# Designing a nanobody against a DUF3850 protein

The target is a DUF3850 domain-containing protein from an unclassified Pseudoalteromonas.

Target sequence: MTTHRLKIAPEYFGLVSVGMKTAEVRLNDRNYREHDYLYLCEFKNNEYTGRTVLVQVTHVLSSDEFPSGLKDGYCVLSFDIACVHFKFRG

Starting nanobody, numbered sequentially rather than by an antibody scheme: QVQLVESGGGLVQSGDSLRLSCTASGRSISRFELGWYRQAPGKRRELVADITSQGGADYADSVKGRFTISRDNTKDTVYLQMNSLKPEDTAVYYCNAFDGDYIRDYWGKGTQVTVSS

Backbone model:
């Protein structure tokens, strides 16, 4: 169980932080596992804004399980909010 | 505790190449996400490239195709190969290591890269 730092665009950051967006489609270049955390860091114009939200992975749907719907190597990460935390310059 | 030391910076001409190295001590970096950041005078620190513990790399648009990040876990070292350097690449370059077990960043002190036209 570990924490993966991920960049997220401001519009999606907002939706995740209020619990409206509960999944991300990502290239699985980090070997995501259930119970891992995603440290979603808002990222704009090549900079972190300082806003973050911590979510916990509840399920991973790999491209092997659904090849007709997912490009090879991608996965769908389902998650719940673990902690909403606003840090500046971090 | 993790300590990061950058090396390989210097003064070069436009079109030249440089290779930056950053060596960690204190703990193995094999589980860390690693990155290179840069800061030009009067500007905010920006991401240049990062690399996951599994080797997945990502790049700022301004350096994509010219810079390559890589890691050698046996030497606890991350590299930035910088090709086709431009005056806009002039900055202090900082190494970053992110420890997902403790949600903690470690930063080097930086190495200056200056690209003259």

Every structure and binding outcome here is computed, not measured.

## Design 1: Q54R and G100N

The binder's Gln54, in CDR2, rests against target Asp29 and Arg30, while Gly100, in CDR3, hydrogen-bonds through its backbone to target Thr3. The predicted binding call for Q54R with G100N is a large loss.

The variant has no reliable modelled placement. Arg54 may repel target Arg30, or a side chain at 100 may disturb the backbone pairing. The starting sequence remains the baseline.

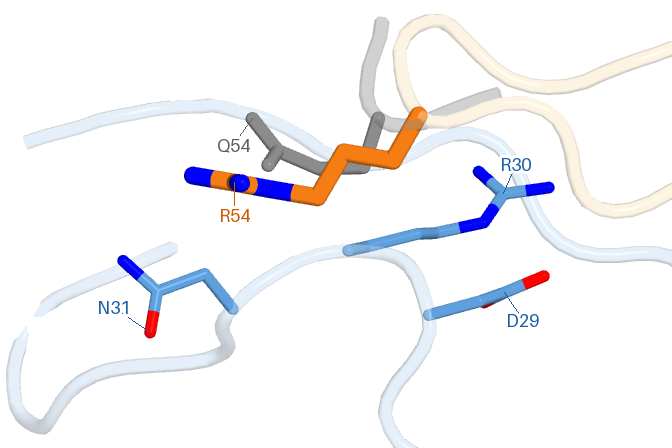
Q54R beside target Asp29, Arg30 and Asn31, with the old side chain gray, the new one orange and target residues blue. Here and below, any dashes link polar atoms that lie close in one sampled model; the description keeps to bonds found in a majority of the models.

## Design 2: F98M

Phe98, in the binder's CDR3, lies against target Arg5 and Tyr39. The F98M variant is predicted to perform worse than the baseline.

Its position on the target becomes uncertain. Methionine is also hydrophobic, so the flat ring probably matters, perhaps as a surface for the arginine. Phe98 stays.

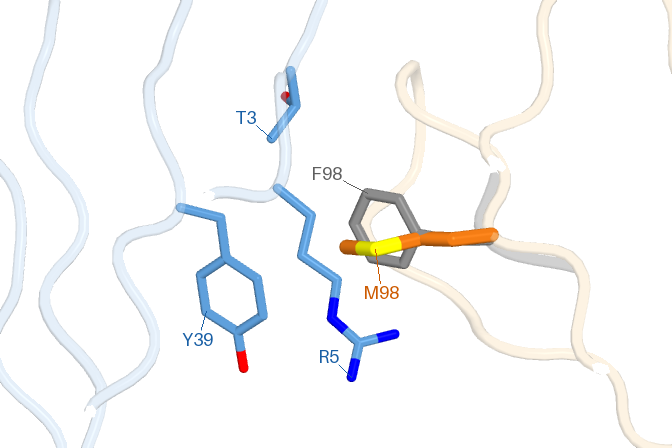
F98M with target Thr3, Arg5 and Tyr39.

## Design 3: D50N

The binder's Asp50, in CDR2, forms a salt bridge with target Lys7. With D50N included, the binder is expected to underperform the baseline.

No dependable complex emerges. Asparagine keeps the size but removes the charge, suggesting that the ion pair helps anchor the nanobody. Asp50 is retained.

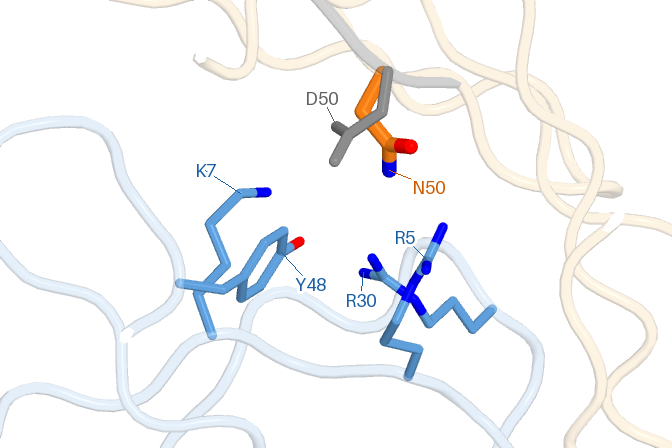
D50N laid onto the earlier design's pose, with target Arg5, Lys7, Arg30 and Tyr48.

## Design 4: F98Y and G100D

The binder's Phe98 contacts target Arg5 and Tyr39, and Gly100 pairs with the backbone of target Thr3. In predicted binding, F98Y with G100D gives the baseline a large advantage.

The binding arrangement is unresolved. Either the added hydroxyl or the new acidic side chain could crowd this patch, and neither is kept.

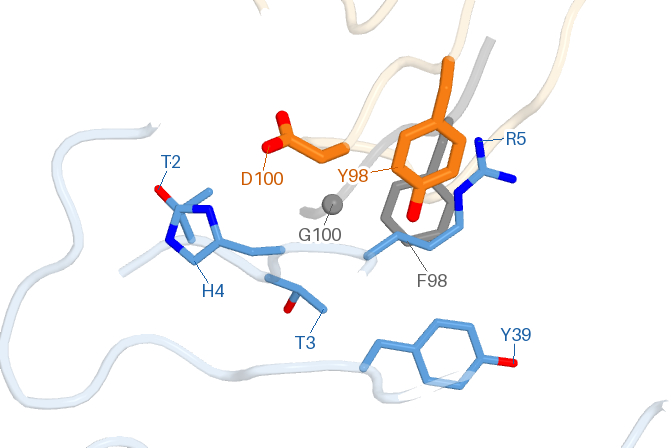
G100D and F98Y with target Thr2, Thr3, His4, Arg5 and Tyr39.

## Design 5: T52W and Q54L

In the binder's CDR2, Thr52 touches target Arg30, and Gln54 touches target Asp29 and Arg30. The computed call for T52W with Q54L is a gain.

Trp52 contacts both target residues and hydrogen-bonds to the Asp29 backbone, while Leu54 leans on Arg30. Arginine's long stem can accommodate nonpolar neighbours, which may outweigh contacts lost elsewhere, including binder Leu47's with target Lys7. The pair enters the baseline.

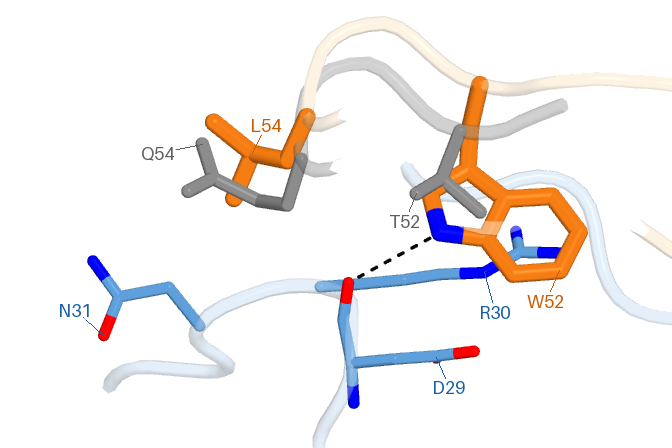
Q54L and T52W with target Asp29, Arg30 and Asn31.

## Design 6: E33Y and F98G

In this baseline, the binder's Glu33, in CDR1, forms a salt bridge with target Arg5, and Phe98 meets target Arg5 and Tyr39. The E33Y, F98G variant is predicted to perform far worse.

It cannot be placed with confidence. Removing the ring at 98 plausibly leaves a gap, though Tyr33 could contribute too. Both substitutions are dropped.

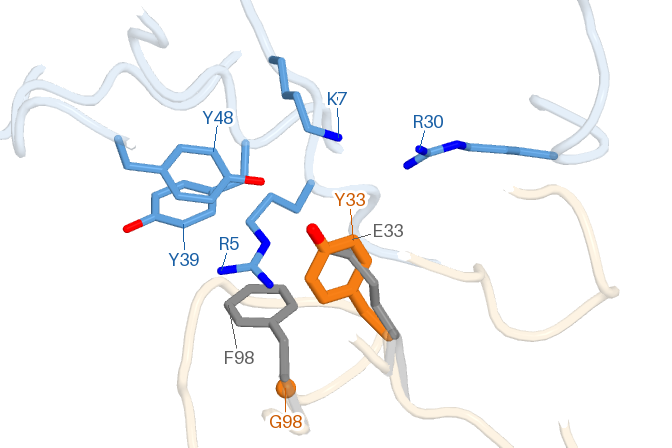
E33Y and F98G laid onto the earlier design's pose, with target Arg5, Lys7, Arg30, Tyr39 and Tyr48.

## Design 7: F98L and G100D

The binder's Phe98 sits against target Arg5 and Tyr39, while Gly100 now only grazes target Thr3. Carrying F98L and G100D, the binder is expected to fall far below the baseline.

Again, no trustworthy pose results. Leucine lacks the flat ring and aspartate lacks glycine's backbone freedom, so either could be responsible. The baseline stands.

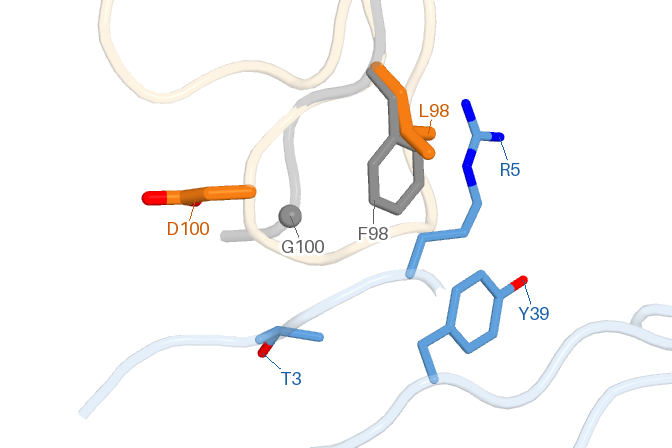
F98L and G100D laid onto the earlier design's pose, with target Thr3, Arg5 and Tyr39.

## Design 8: D58L and I103L

The binder's Asp58, in CDR2, forms a salt bridge with target Lys7, and Ile103, in CDR3, touches target Tyr39. Comparing D58L plus I103L with the baseline, the predicted advantage goes to the baseline.

Leu103 still reaches Tyr39, but Leu58 offers Lys7 only nonpolar contact. The missing ion pair is the likelier cause, although it is not isolated. Neither substitution is kept.

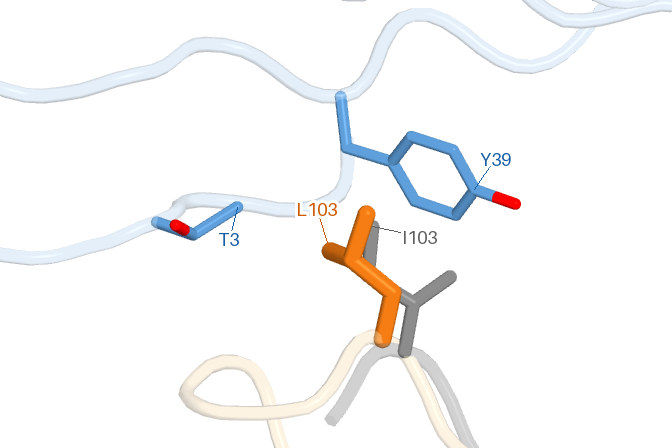
I103L with target Thr3 and Tyr39.

## Design 9: W52T and G56Y

In the binder's CDR2, Trp52 contacts target Asp29 and Arg30 and hydrogen-bonds to the Asp29 backbone, while Gly56 just brushes Asp29. The modelled binding call for W52T with G56Y is a gain.

The restored Thr52 makes the same contacts, so tryptophan's bulk seems unnecessary. Tyr56 covers target Leu27 and Asp29, plausibly adding useful buried surface. Binder Leu54 now reaches Asp29, Leu47 regains target Lys7, and Gly100 pairs with target Thr3 again. Both substitutions carry forward.

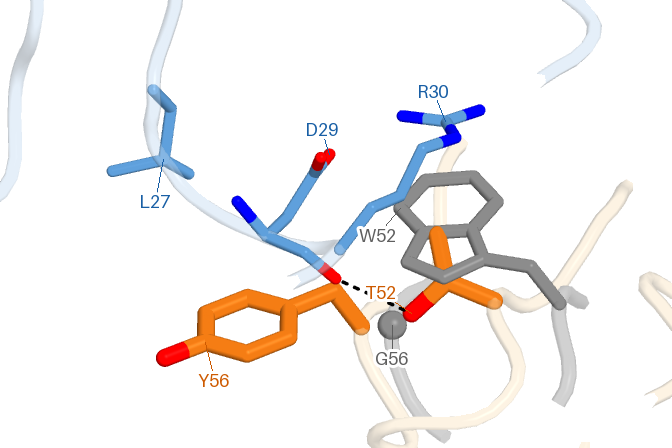
W52T and G56Y with target Leu27, Asp29 and Arg30.

## Design 10: L54E

The binder's Leu54 nestles against target Asp29, Arg30 and Asn31. The L54E variant is predicted to perform worse than the baseline.

Glu54 hardly engages these residues. Despite the nearby arginine, an acid seems unsuited here, perhaps because it prefers water and is repelled by Asp29. Leu54 stays.

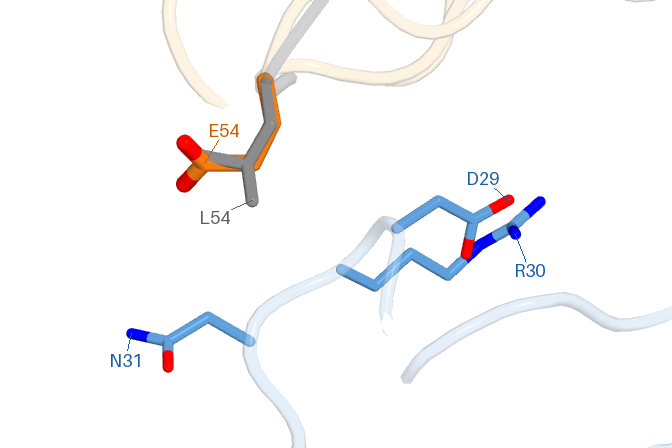
L54E with target Asp29, Arg30 and Asn31.

## Design 11: E33Y and L54Q

The binder's Glu33 now lies against target Arg30 and forms a salt bridge with it, while Leu54 spans target Asp29 to Asn31. With E33Y and L54Q, the binder is expected to underperform the baseline.

Tyr33 touches target Arg5 and Arg30 and hydrogen-bonds to Lys7, but Gln54 retains only Arg30. Thinner coverage of that target loop may outweigh the new contacts. The pair is discarded.

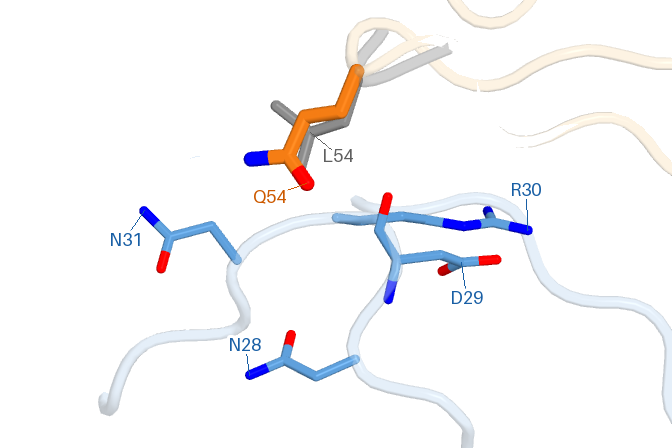
L54Q with target Asn28, Asp29, Arg30 and Asn31.

## Design 12: I103V and D105E

In the binder's CDR3, Ile103 touches the target's Thr3, Tyr39 and Leu54, and Asp105 forms a salt bridge with target Arg5. For I103V with D105E against the baseline, the predicted advantage goes to the variant.

Val103 keeps only Thr3, and Glu105 preserves the salt bridge. The backbones of binder Gly100 and Asp101 gain hydrogen bonds to target Thr2, though Gly100 loses one to Thr3. A smaller residue and a longer acid may together let the loop settle better. Both join the baseline.

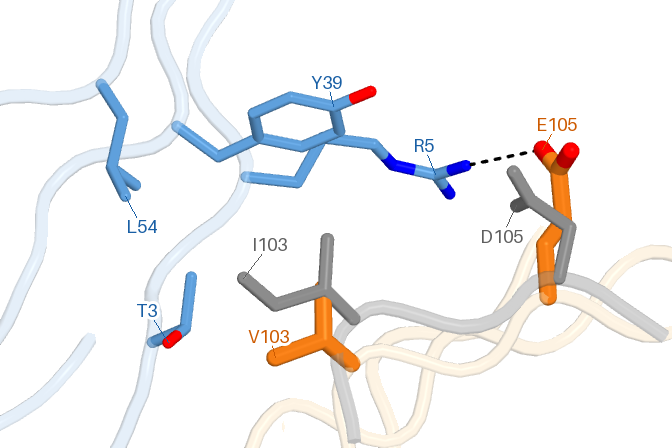
I103V and D105E with the target's Thr3, Arg5, Tyr39 and Leu54.

## Design 13: N96F and F98Y

In the binder's CDR3, Asn96 hydrogen-bonds to target Arg5, and Phe98 contacts target Thr3, Arg5 and Tyr39. The predicted call for N96F with F98Y is a loss.

Phe96 touches Arg5 without the hydrogen bond. Tyr98 stays against Arg5 and bonds to the Thr3 backbone but loses Tyr39. Either trade could explain the decline, and the baseline is unchanged.

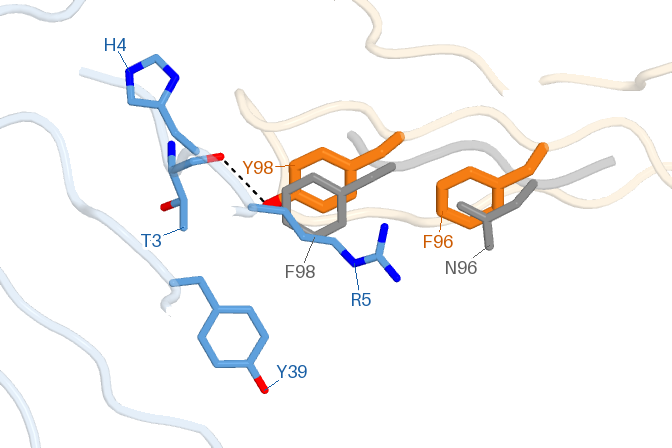
F98Y and N96F with target Thr3, His4, Arg5 and Tyr39.

## Design 14: L54K and D101N

The binder's Leu54 covers target Asp29 to Asn31, and Asp101, in CDR3, hydrogen-bonds to target Thr2. The L54K, D101N variant is computed to perform worse than the baseline.

Both positions keep their contacts, and Lys54 adds a hydrogen bond to the target's Asn28 backbone, so local contacts explain little. Positive charge beside target Arg30 may be costly, and binder Phe98 also loses target Tyr39. Neither substitution is adopted.

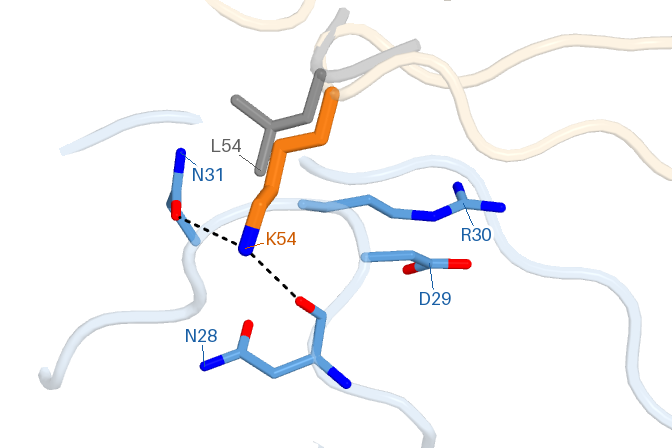
L54K with target Asn28, Asp29, Arg30 and Asn31.

## Design 15: Y56E and D101T

The binder's Tyr56 lies over target Leu27 and Asp29, while Asp101 hydrogen-bonds to target Thr2. As long as Y56E and D101T are included, the binder is predicted to trail the baseline.

Glu56 loses Leu27 and puts an acid beside Asp29, and Thr101 scarcely reaches Thr2. Both changes plausibly hurt, and both are set aside.

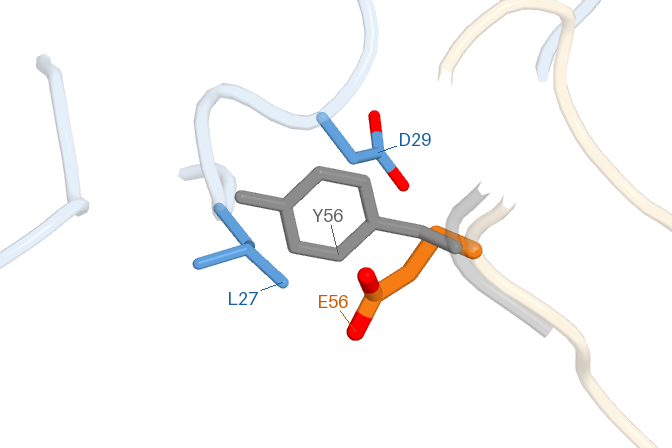
Y56E with target Leu27 and Asp29.

## Design 16: E33M

The binder's Glu33 forms a salt bridge with target Arg30. Between E33M and the baseline, the variant has the advantage in predicted binding.

Met33 lies against Arg30. Elsewhere, binder Asp58 regains its salt bridge with target Lys7, and Glu105 touches target Phe88. A flexible, uncharged side chain may be cheaper to bury here than glutamate, whose partner varies between models. E33M enters the baseline.

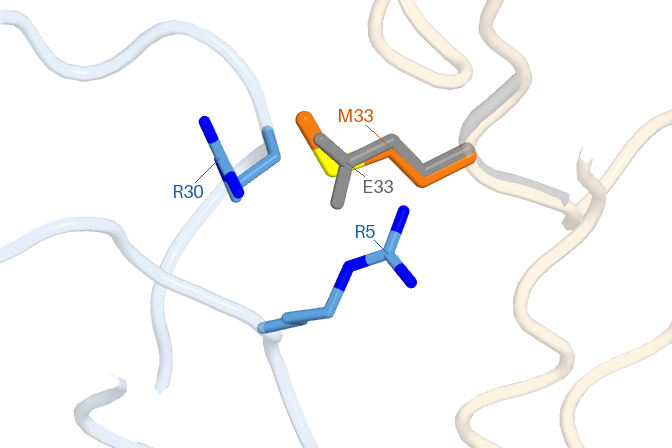
E33M with target Arg5 and Arg30.

## Design 17: L54I and F98P

The binder's Leu54 touches target Asp29 and Arg30, and Phe98 contacts target Thr3, Arg5, Tyr39 and Phe88. The computed call for L54I with F98P is a large loss.

No convincing complex forms in the model. Proline removes the aromatic ring and constrains the backbone, making it the likelier cause, though isoleucine is not tested alone. The baseline holds.

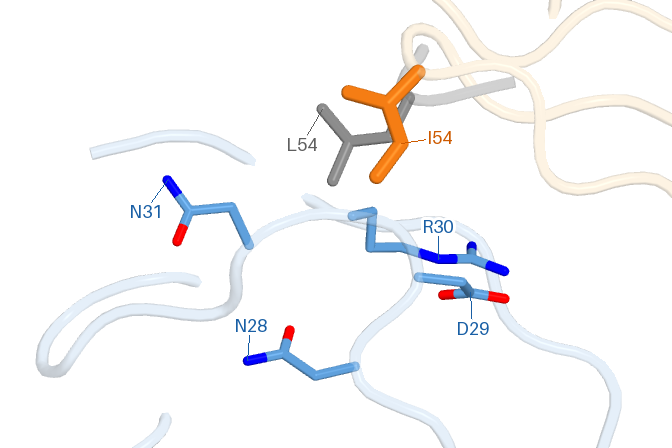
L54I laid onto the earlier design's pose, with target Asn28, Asp29, Arg30 and Asn31.

## The final design

Design 16 is the best overall, carrying E33M, Q54L, G56Y, I103V and D105E. It has a confidently modelled interface and is predicted to bind far better than the start.

Final sequence: QVQLVESGGGLVQSGDSLRLSCTASGRSISRFMLGWYRQAPGKRRELVADITSLGYADYADSVKGRFTISRDNTKDTVYLQMNSLKPEDTAVYYCNAFDGDYVREYWGKGTQVTVSS

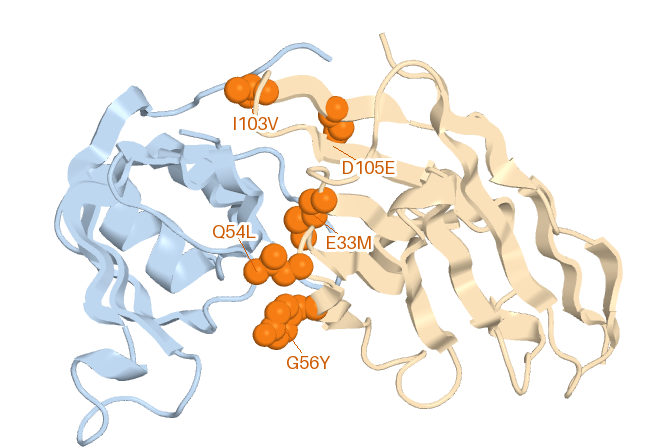
The final complex, with the target pale blue, the binder pale orange and side chains that differ from the start as orange spheres.

## What this target wants

The predictions favor acids facing target Lys7 and Arg5: binder Asp50 and Asp58 for the lysine, and Glu105, supported by neutral Asn96, for the arginine. Around target Leu27 to Arg30, they favor uncharged coverage from Met33, Thr52, Leu54 and Tyr56. Opposite charges are therefore not always the best modelled match.

In the binder's CDR3, the predictions favor Phe98 against target Arg5 and Tyr39, Gly100 and Asp101 hydrogen-bonding along target Thr2 and Thr3, and a compact Val103, which ends up against target Phe86 and Phe88. Framework Tyr37, Arg44 and Leu47 also contact target Phe43 and the Asn46 to Tyr48 loop, but are never varied.

The clearest things to avoid, each predicted to weaken binding alone, are neutralizing Asp50, replacing Phe98 with methionine and putting glutamate at 54. Other replacements of Phe98, any tested side chain at 100 and positive charge at 54 also look unfavorable, though that evidence comes only from paired substitutions.